Nanobody mutations against a DUF4399 domain-containing protein

A glutamate on one of the target's loops stands out at this site, meeting both arginine and aromatic side chains of the starting nanobody. The target is a DUF4399 domain-containing protein from Leptolyngbyaceae. All structures and binding outcomes here are computed predictions, not measurements.

Target sequence: MLMVPAGQPVPEITVDIFPDPVNGWNLQVQTANWTFAPEAVNTASNLTEGHGHLYINGEQVTRIYGEWYHLPSLPPGEHVVTVGLNANGHEMLMYEGEPIEASVTVIVPDTAANM

Starting nanobody: QVQLQESGGGLVQPGGSLRLSCTASESIFRFSYMGWYRQISGKERELVARIFSIIGYTDYSDSVKGRFTITRDNTKNTVYLQMNSLKRGDTAVYYCNARKRIGLKATDIWGQGTQVTVSS

Predicted structure:
């Protein structure tokens, strides 16, 4: 874990999710005081750049390096989709004892899967 | 409206054990953490233990380290506090807590409180 000290800009994150017209979902990740830096992954960490870690119901799925990420189809049910900010060395960023992360809930209807 | 349903607690002798549980009305992954605070008579409510939802990291107050253990069952949206080697100083009302973050705002959700009394 990597702590962001008081007295400097703190990275912020929000997430939204949208159905894709063809299949799956499109996740939008918006940040402030943060730069996605895919070219710097696995290098020395700092507090202003890195990547996102994507979780679905607490299970880490992949890394996110930008504002938009396409999720393929999800099984029916409730899915809590979370993105946490991580430095280039893969440390989760923390502020005031809490991870810098955001979540959105998607409910996938159980219609075609039960046919 | 998130609801927290607590159970456990009661009267126990010094050196004894109790197990508290707390079940949330929605997915634990919608909170940044769940845990317990306690209020000892005449004192402010204080952190006892918490477990972070995504990373699973646990955090304990110094007064309970090595004696209390927080665990969870994510399929039941439930956290458990195993309290061992109880001391008279552990007598308090124990409140389940869930921390929910929406945007930049954080909201604490509280259970009704569970009395734990350690007395011979």
């Amino acid at each position: 874990m990597l702590m962001v000290p008081a007295g400097q800009p703190v990275p912020e994150i929000t997430v939204d999710i949208f159905p894709d017209p063809v299949n799956g979902w499109n996740l939008q990740v918006q940040t402030a005081n943060w730069t996605f830096a895919p070219e710097a992954v696995n290098t020395a960490s700092n507090l202003t750049e890195g990547h996102g870690h994507l979780y679905i119901n607490g299970e880490q799925v992949t890394r996110i390096y930008g504002e938009w990420y396409h999720l393929p189809s999800l099984p029916p049910g409730e899915h809590v989709v979370t993105v946490g900010l991580n430095a280039n060395g893969h440390e989760m960023l923390m502020y005031e004892g809490e991870p810098i992360e955001a979540s959105v809930t998607v409910i996938v209807p159980d219609t075609a899967a039960n046919m | 409206q998130v609801q927290l349903q607590e159970s456990g607690g009661g009267l126990v002798q010094p050196g004894g054990s109790l197990r508290l549980s707390c079940t949330a009305s929605e997915s634990i992954f919608r909170f940044s953490y769940m845990g317990w605070y306690r209020q000892i008579s005449g004192k402010e409510r204080e952190l006892v233990a918490r477990i972070f939802s995504i990373i699973g990291y646990t955090d304990y107050s110094d007064s309970v380290k090595g004696r209390f253990t927080i665990t969870r069952d994510n399929t039941k949206n439930t956290v458990y506090l195993q309290m061992n080697s109880l001391k008279r100083g552990d007598t308090a009302v124990y409140y389940c807590n869930a921390r929910k973050r929406i945007g930049l705002k954080a909201t604490d959700i509280w259970g009704q409180g569970t009395q734990v009394t350690v007395s011979s």

Numbering runs sequentially along each chain and follows no antibody scheme. The loop glutamate is target Glu98, which forms salt bridges with Arg99 and Arg101 in CDR3, the binder's third complementarity-determining loop, and lies against binder Tyr33 in CDR1. Each candidate adds one binder mutation to the best design so far. Target residues are always identified as such, and all others belong to the binder.

Candidate 1 has leucine in place of Phe29, a CDR1 residue resting on target Asn57, Gly58 and Val80. Judged against the starting design, it is predicted to bind more weakly. No reliable pose emerges, but leucine may be a poor substitute for a flat ring over the backbone that a glycine leaves exposed.

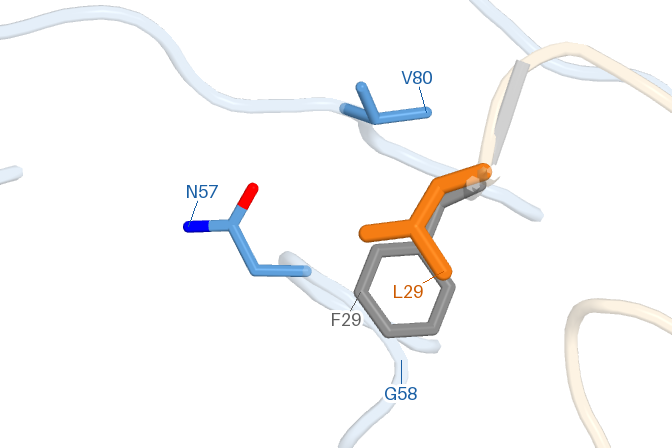
Leucine (orange) in place of Phe29 (gray), with target Asn57, Gly58 and Val80 in blue. Throughout, dashed lines are the polar contacts of just the one model drawn; the text goes by what most predictions agree on, which may be fewer bonds.

Candidate 2 puts isoleucine in place of Phe29, over the same target patch of Asn57, Gly58 and Val80. The prediction marks it as strongly affinity-lowering. Its contacts cannot be assigned with confidence. Isoleucine is very hydrophobic, so the result suggests that this patch asks for a particular shape as well.

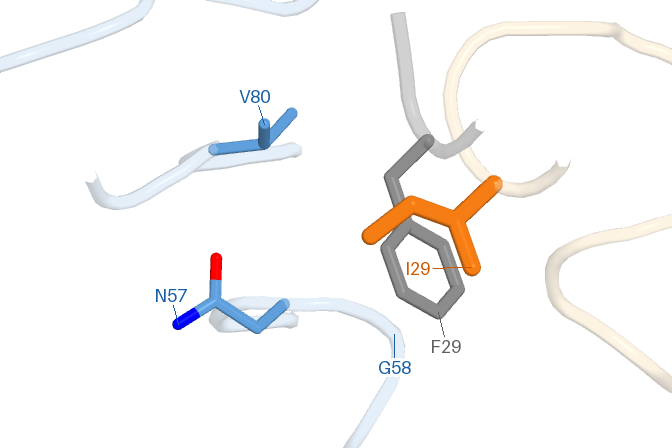
Isoleucine in place of Phe29, beside target Asn57, Gly58 and Val80.

Candidate 3 has phenylalanine in place of Leu104, which leans on target Glu12 from CDR3. The swap is expected to leave a much weaker binder. The larger ring might crowd the target or reshape the loop, but there is no dependable pose to explain the loss.

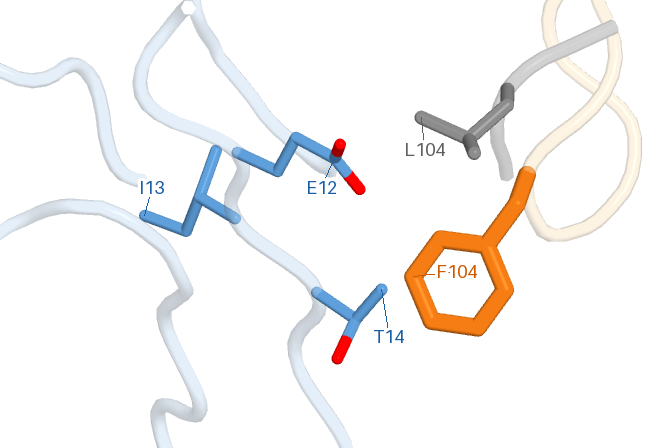
Phenylalanine in place of Leu104, laid onto the earlier design's pose near target Glu12, Ile13 and Thr14.

Candidate 4 carries asparagine in place of Ser32, a CDR1 residue that only grazes target Glu98 and Glu101. The computed effect on binding is favorable, and the mutation is carried forward. Asn32 makes marginal contact with target Glu101, while Leu104 leaves target Glu12, so that contact appears dispensable. An amide can donate a hydrogen bond to a carboxylate, though so light a contact hardly explains the gain.

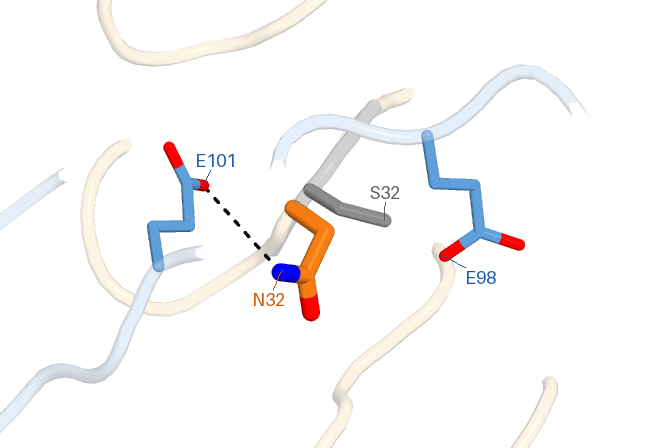
Asparagine in place of Ser32, with target Glu98 and Glu101.

Candidate 5 has serine in place of Arg30, a CDR1 residue that forms a salt bridge with target Glu78 in the best design so far. In this variant the modelled interaction is weakened. Serine merely brushes target Val80, and Arg50 loses its hydrogen bond to the backbone of target Gly97. Removing the charge pair probably accounts for part of the cost.

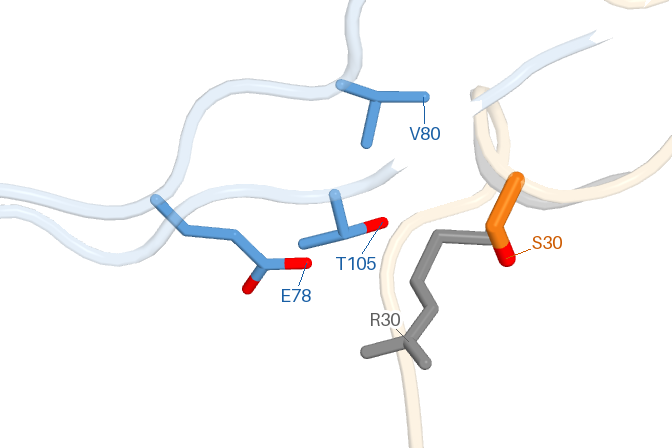
Serine in place of Arg30, with target Glu78, Val80 and Thr105.

Candidate 6 puts serine in place of Arg99, a CDR3 salt-bridge partner of target Glu98. With this mutation, the complex is predicted to form far less readily. The pose is uncertain, but a short, neutral side chain cannot keep the bridge, and binder Arg101 apparently does not compensate.

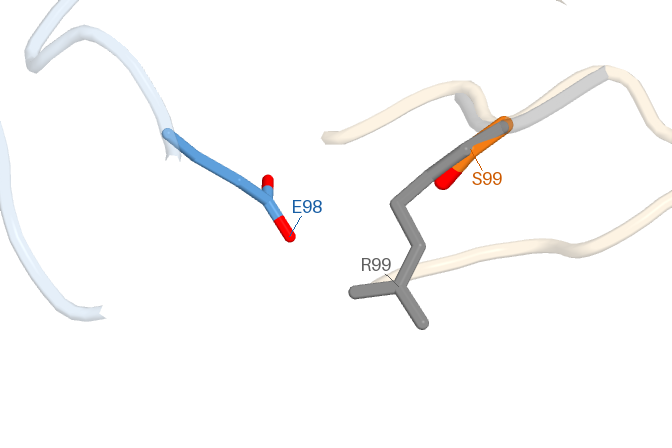
Serine in place of Arg99, laid onto the earlier design's pose beside target Glu98.

Candidate 7 has valine in place of Phe29, whose ring covers target Asn57, Gly58 and Val80. Against the best design so far, it confers greatly diminished predicted binding. No trustworthy pose results. Valine, like isoleucine, branches close to the backbone and probably cannot spread across this patch.

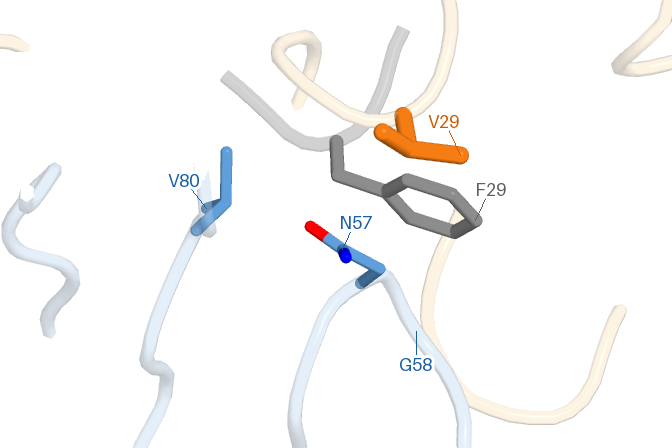
Valine in place of Phe29, with target Asn57, Gly58 and Val80.

Candidate 8 carries asparagine in place of Phe52, a CDR2 residue lying against target Glu98 and Pro99. It is computed to be sharply affinity-lowering, and its placement is unresolved. Aromatic faces stack well on proline rings, and a small polar amide is unlikely to replace that surface.

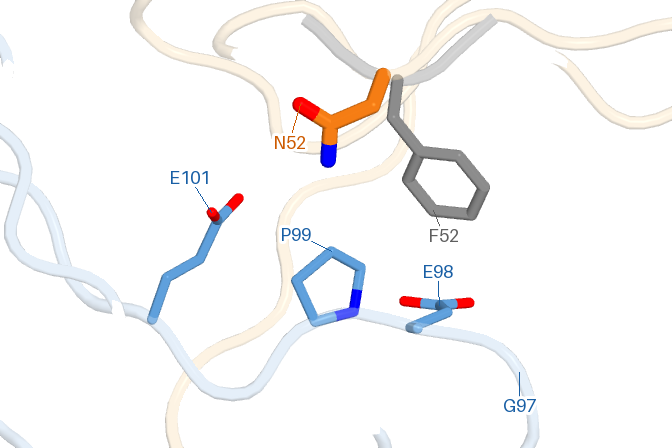
Asparagine in place of Phe52, with target Gly97, Glu98, Pro99 and Glu101.

Candidate 9 has glutamate in place of Ile55, which touches target Met92 from CDR2. The exchange is predicted to make a stronger binder, and it is kept alongside Asn32. Glu55 lies against target Tyr55 and hydrogen-bonds to it, while its backbone bonds to that of target Gly58. Neighboring Ile54 gains contact with target Met92 and Pro99. The likely benefit is that the loop adds polar bonds while still covering the methionine.

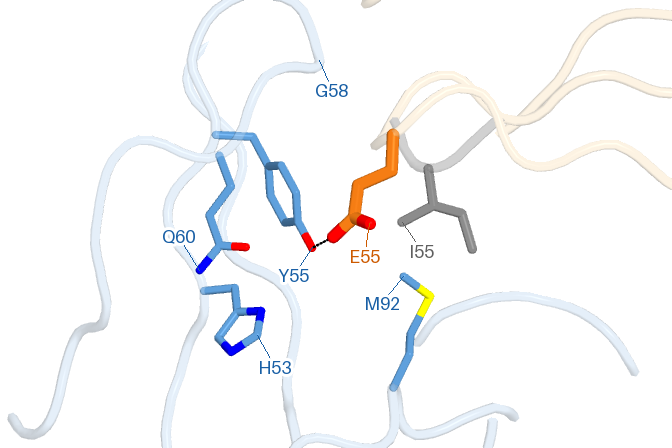
Glutamate in place of Ile55, with target His53, Tyr55, Gly58, Gln60 and Met92.

Candidate 10 puts aspartate in place of Ser53, a CDR2 residue in faint contact with target Gly58 and Glu101. The predicted effect on binding is neutral, and serine stays. Asp53 sits near the like charge of target Glu101, and Arg99 loses its packing against target Glu98. Both changes look unhelpful, so the contacts do not explain the tolerance.

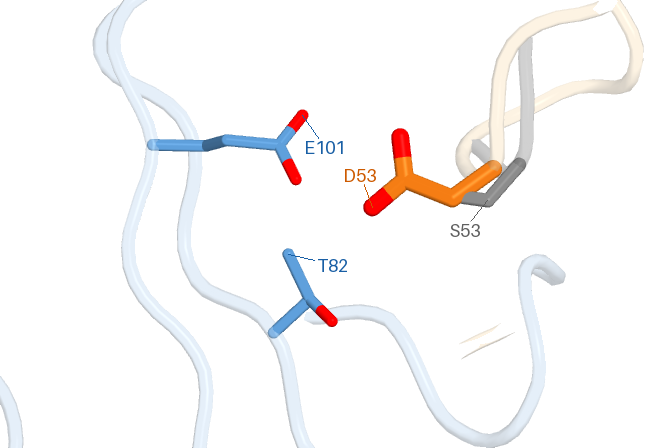
Aspartate in place of Ser53, with target Thr82 and Glu101.

Candidate 11 has tryptophan in place of Phe52, the ring on target Glu98 and Pro99. Here the modelled interaction is greatly weakened. Tryptophan keeps those contacts and adds target Gly97, but Arg50 loses its bond to that residue, Tyr33 leaves target Glu98, and Ile54 leaves target Met92. Glu55 now touches target Met92 and Pro99 and nears the like charge of target Glu101. The larger ring seems to fit only by unsettling its neighbors.

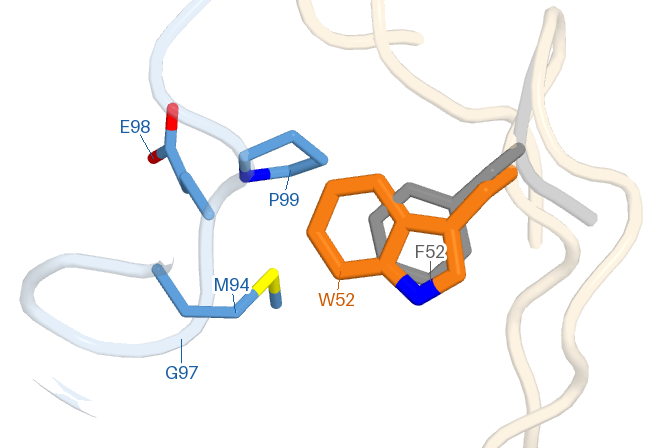
Tryptophan in place of Phe52, with target Met94, Gly97, Glu98 and Pro99.

Candidate 12 carries histidine in place of Ile54, which nestles among target Tyr55, Thr82, Met92 and Pro99. The complex is expected to form much less readily. Histidine retains only the tyrosine and threonine, and Glu55 loses its backbone bond to target Gly58. Arg30 trades its salt bridge for contact with target Val80, while Phe52 reaches target Met94. A flat, polar ring probably fills this largely hydrophobic spot poorly.

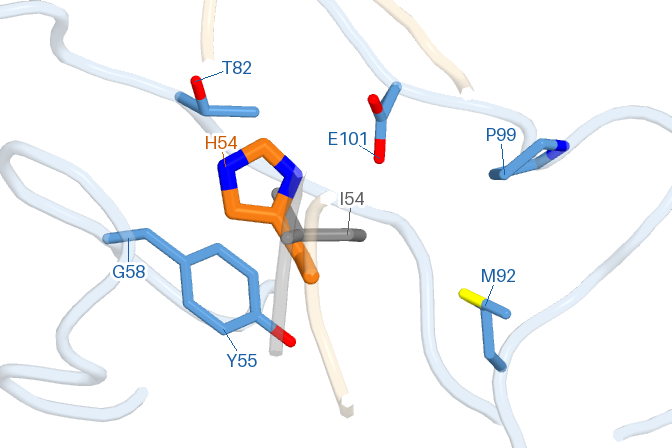
Histidine in place of Ile54, with target Tyr55, Gly58, Thr82, Met92, Pro99 and Glu101.

Candidate 13 has glutamate in place of Ser53, which skims target Gly58 and Glu101. Relative to the best design so far, predicted binding is severely diminished, and no reliable pose is found. Charge alone is an incomplete explanation, since aspartate is tolerated. The longer side chain may bring its charge closer to target Glu101.

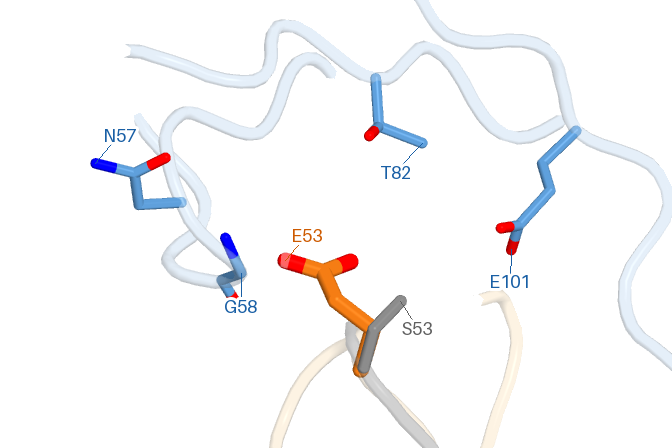
Glutamate in place of Ser53, laid onto the earlier design's pose near target Asn57, Gly58, Thr82 and Glu101.

Candidate 14 puts arginine in place of Ser53, again replacing light contacts with target Gly58 and Glu101. The prediction classes it as affinity-enhancing, and it joins Asn32 and Glu55 in the best design so far. Arg53 forms a salt bridge with target Glu101 and a hydrogen bond to target Ser103. Ile54 shifts from target Pro99 to target Glu101, and Asn32 gives up a hydrogen bond to that glutamate. Reach and complementary charge plausibly outweigh these losses.

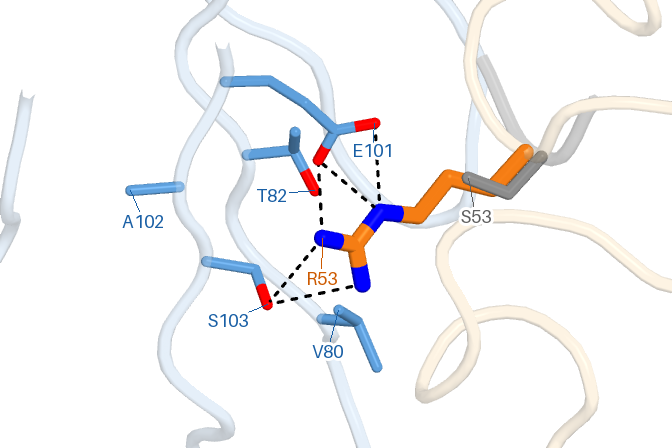
Arginine in place of Ser53, with target Val80, Thr82, Glu101, Ala102 and Ser103.

Candidate 15 has threonine in place of Phe29, which still spans target Asn57, Gly58 and Val80. The swap is predicted to leave a far weaker binder. Threonine holds only the asparagine, although Arg53 picks up target Val80. As with valine and isoleucine, a compact, branched side chain seems unable to cover the patch.

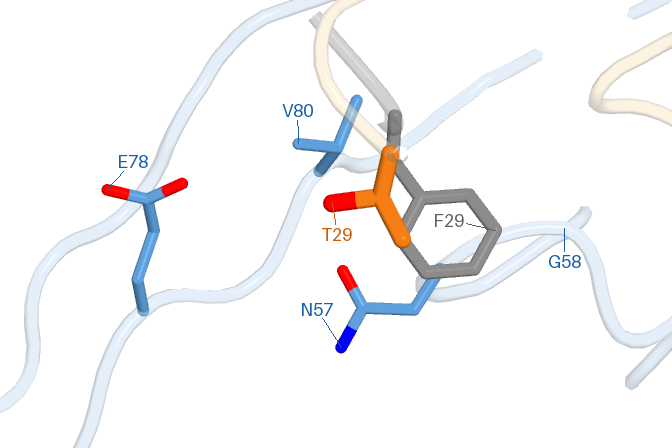
Threonine in place of Phe29, with target Asn57, Gly58, Glu78 and Val80.

Candidate 16 carries arginine in place of Tyr57, a CDR2 residue touching target Met1. The computed effect on binding is neutral, so tyrosine is retained. Arg57 rests on target Met92 instead, and one methionine contact may simply be worth about as much as the other.

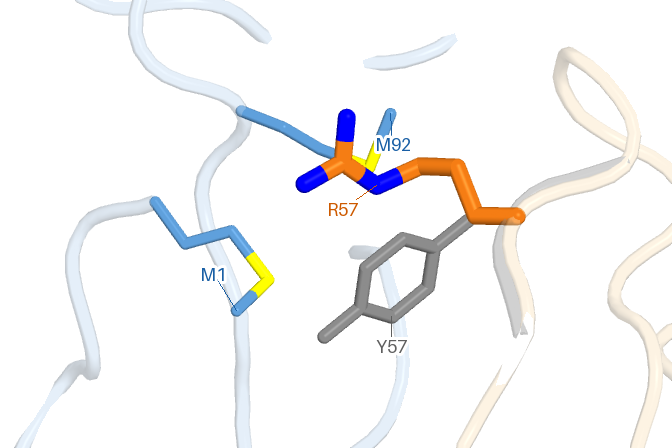
Arginine in place of Tyr57, with target Met1 and Met92.

Candidate 17 has asparagine in place of Arg53, the partner of target Glu101 and Ser103. In this variant the predicted interaction is weakened. Asparagine only grazes target Asn57, Gly58 and Thr82, and Phe52 loses contact with target Glu98. The amide presumably lacks the length and charge to stand in for arginine.

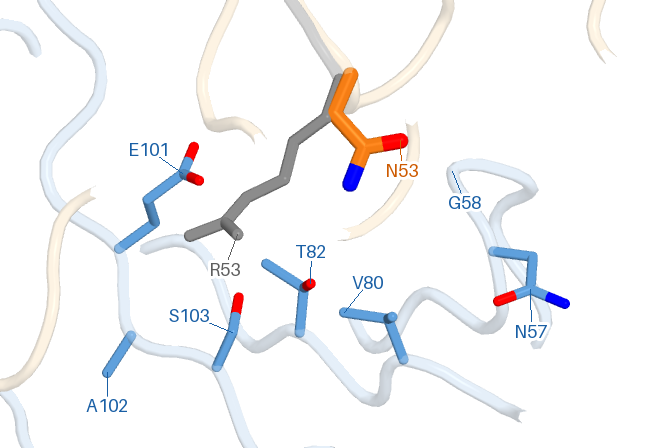
Asparagine in place of Arg53, with target residues including Asn57, Gly58, Thr82, Glu101 and Ser103.

Candidate 18 puts tryptophan in place of Arg53, which pairs with target Glu101 and bonds to target Ser103. The complex is predicted to form far less readily. Tryptophan settles on target Tyr55, Gly58 and Thr82, while Ile54 loses that threonine, Glu55 loses its packing on that tyrosine, and Arg50 loses its bond to target Gly97. Ile54, Glu55 and Tyr57 gain target Pro99, Met92 and Met94, respectively. Besides forfeiting the salt bridge, the bulky ring appears to take surface its neighbors were using.

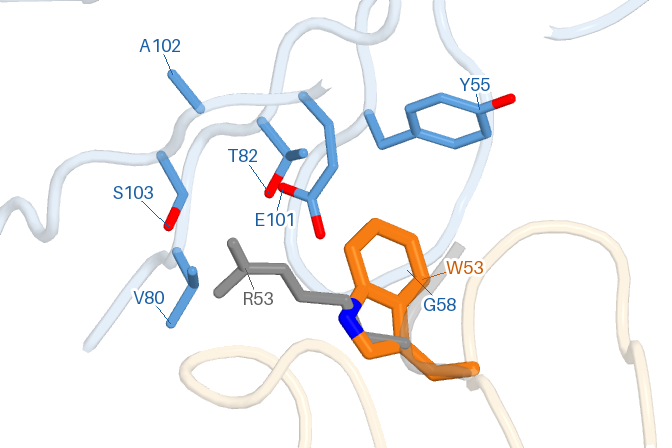
Tryptophan in place of Arg53, with target residues including Tyr55, Gly58, Thr82, Glu101 and Ser103.

Candidate 19 has arginine in place of Phe29, removing the ring from target Asn57, Gly58 and Val80. Judged against the best design so far, it confers diminished predicted binding. Arg29 keeps only the asparagine contact. Arg53 gains target Val80 and Ile54 gains target Pro99, but Phe52 loses target Glu98. A long, flexible side chain apparently cannot reproduce the ring's coverage.

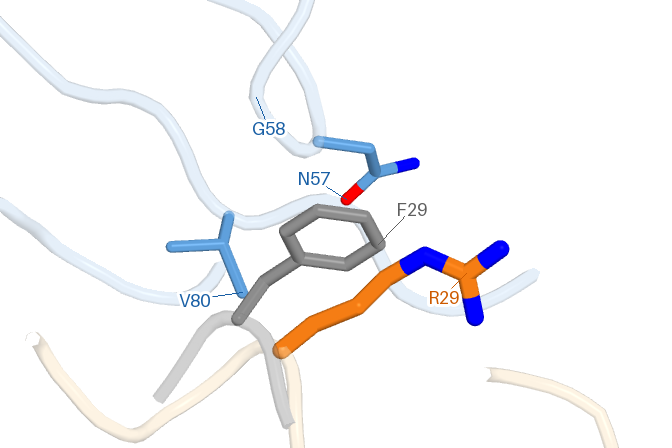
Arginine in place of Phe29, with target Asn57, Gly58 and Val80.

The best design overall is candidate 14, with asparagine in place of Ser32, arginine in place of Ser53 and glutamate in place of Ile55. It is predicted to bind far better than the starting nanobody, and its interface is modelled with confidence.

Final nanobody: QVQLQESGGGLVQPGGSLRLSCTASESIFRFNYMGWYRQISGKERELVARIFRIEGYTDYSDSVKGRFTITRDNTKNTVYLQMNSLKRGDTAVYYCNARKRIGLKATDIWGQGTQVTVSS

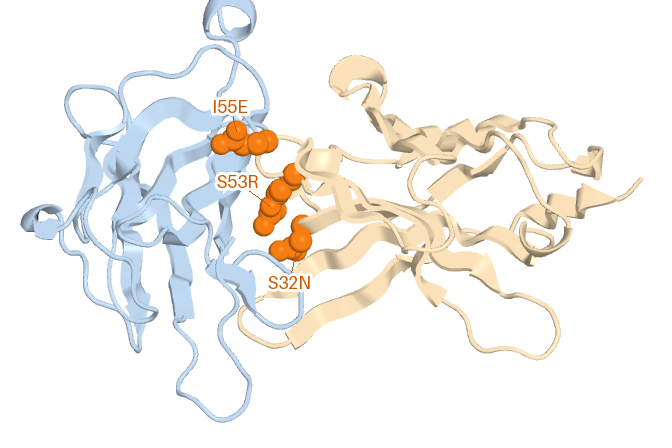
The final complex, with the target pale blue, the binder pale orange and the side chains that differ from the start as orange spheres.

The predictions favor a binder that meets this target's glutamates with long, positive side chains: Arg30 for target Glu78, Arg53 for target Glu101, and Arg99 with Arg101 for target Glu98. They also favor closely fitted hydrophobic groups, with Phe29 across target Asn57, Gly58 and Val80, Phe52 on target Glu98 and Pro99, and Ile54 among target Tyr55, Thr82 and Met92. Despite the site's acidity, glutamate is preferred to isoleucine at binder position 55, where it faces a tyrosine. Asparagine is preferred to serine at 32 for less clear reasons. Tyr33, Arg50 and Arg101 contact the target in the model, but no candidate tests them.

The predictions disfavor trading the arginines at binder positions 30, 53 and 99 for short neutral residues, giving up the ring at 29, and putting either asparagine or tryptophan at 52. They also argue against glutamate or tryptophan at 53, histidine at 54 and phenylalanine at 104, whereas position 57 accepts tyrosine or arginine. Added bulk alone earns little here, and the favored side chains are those that match the local chemistry while leaving room for their neighbors.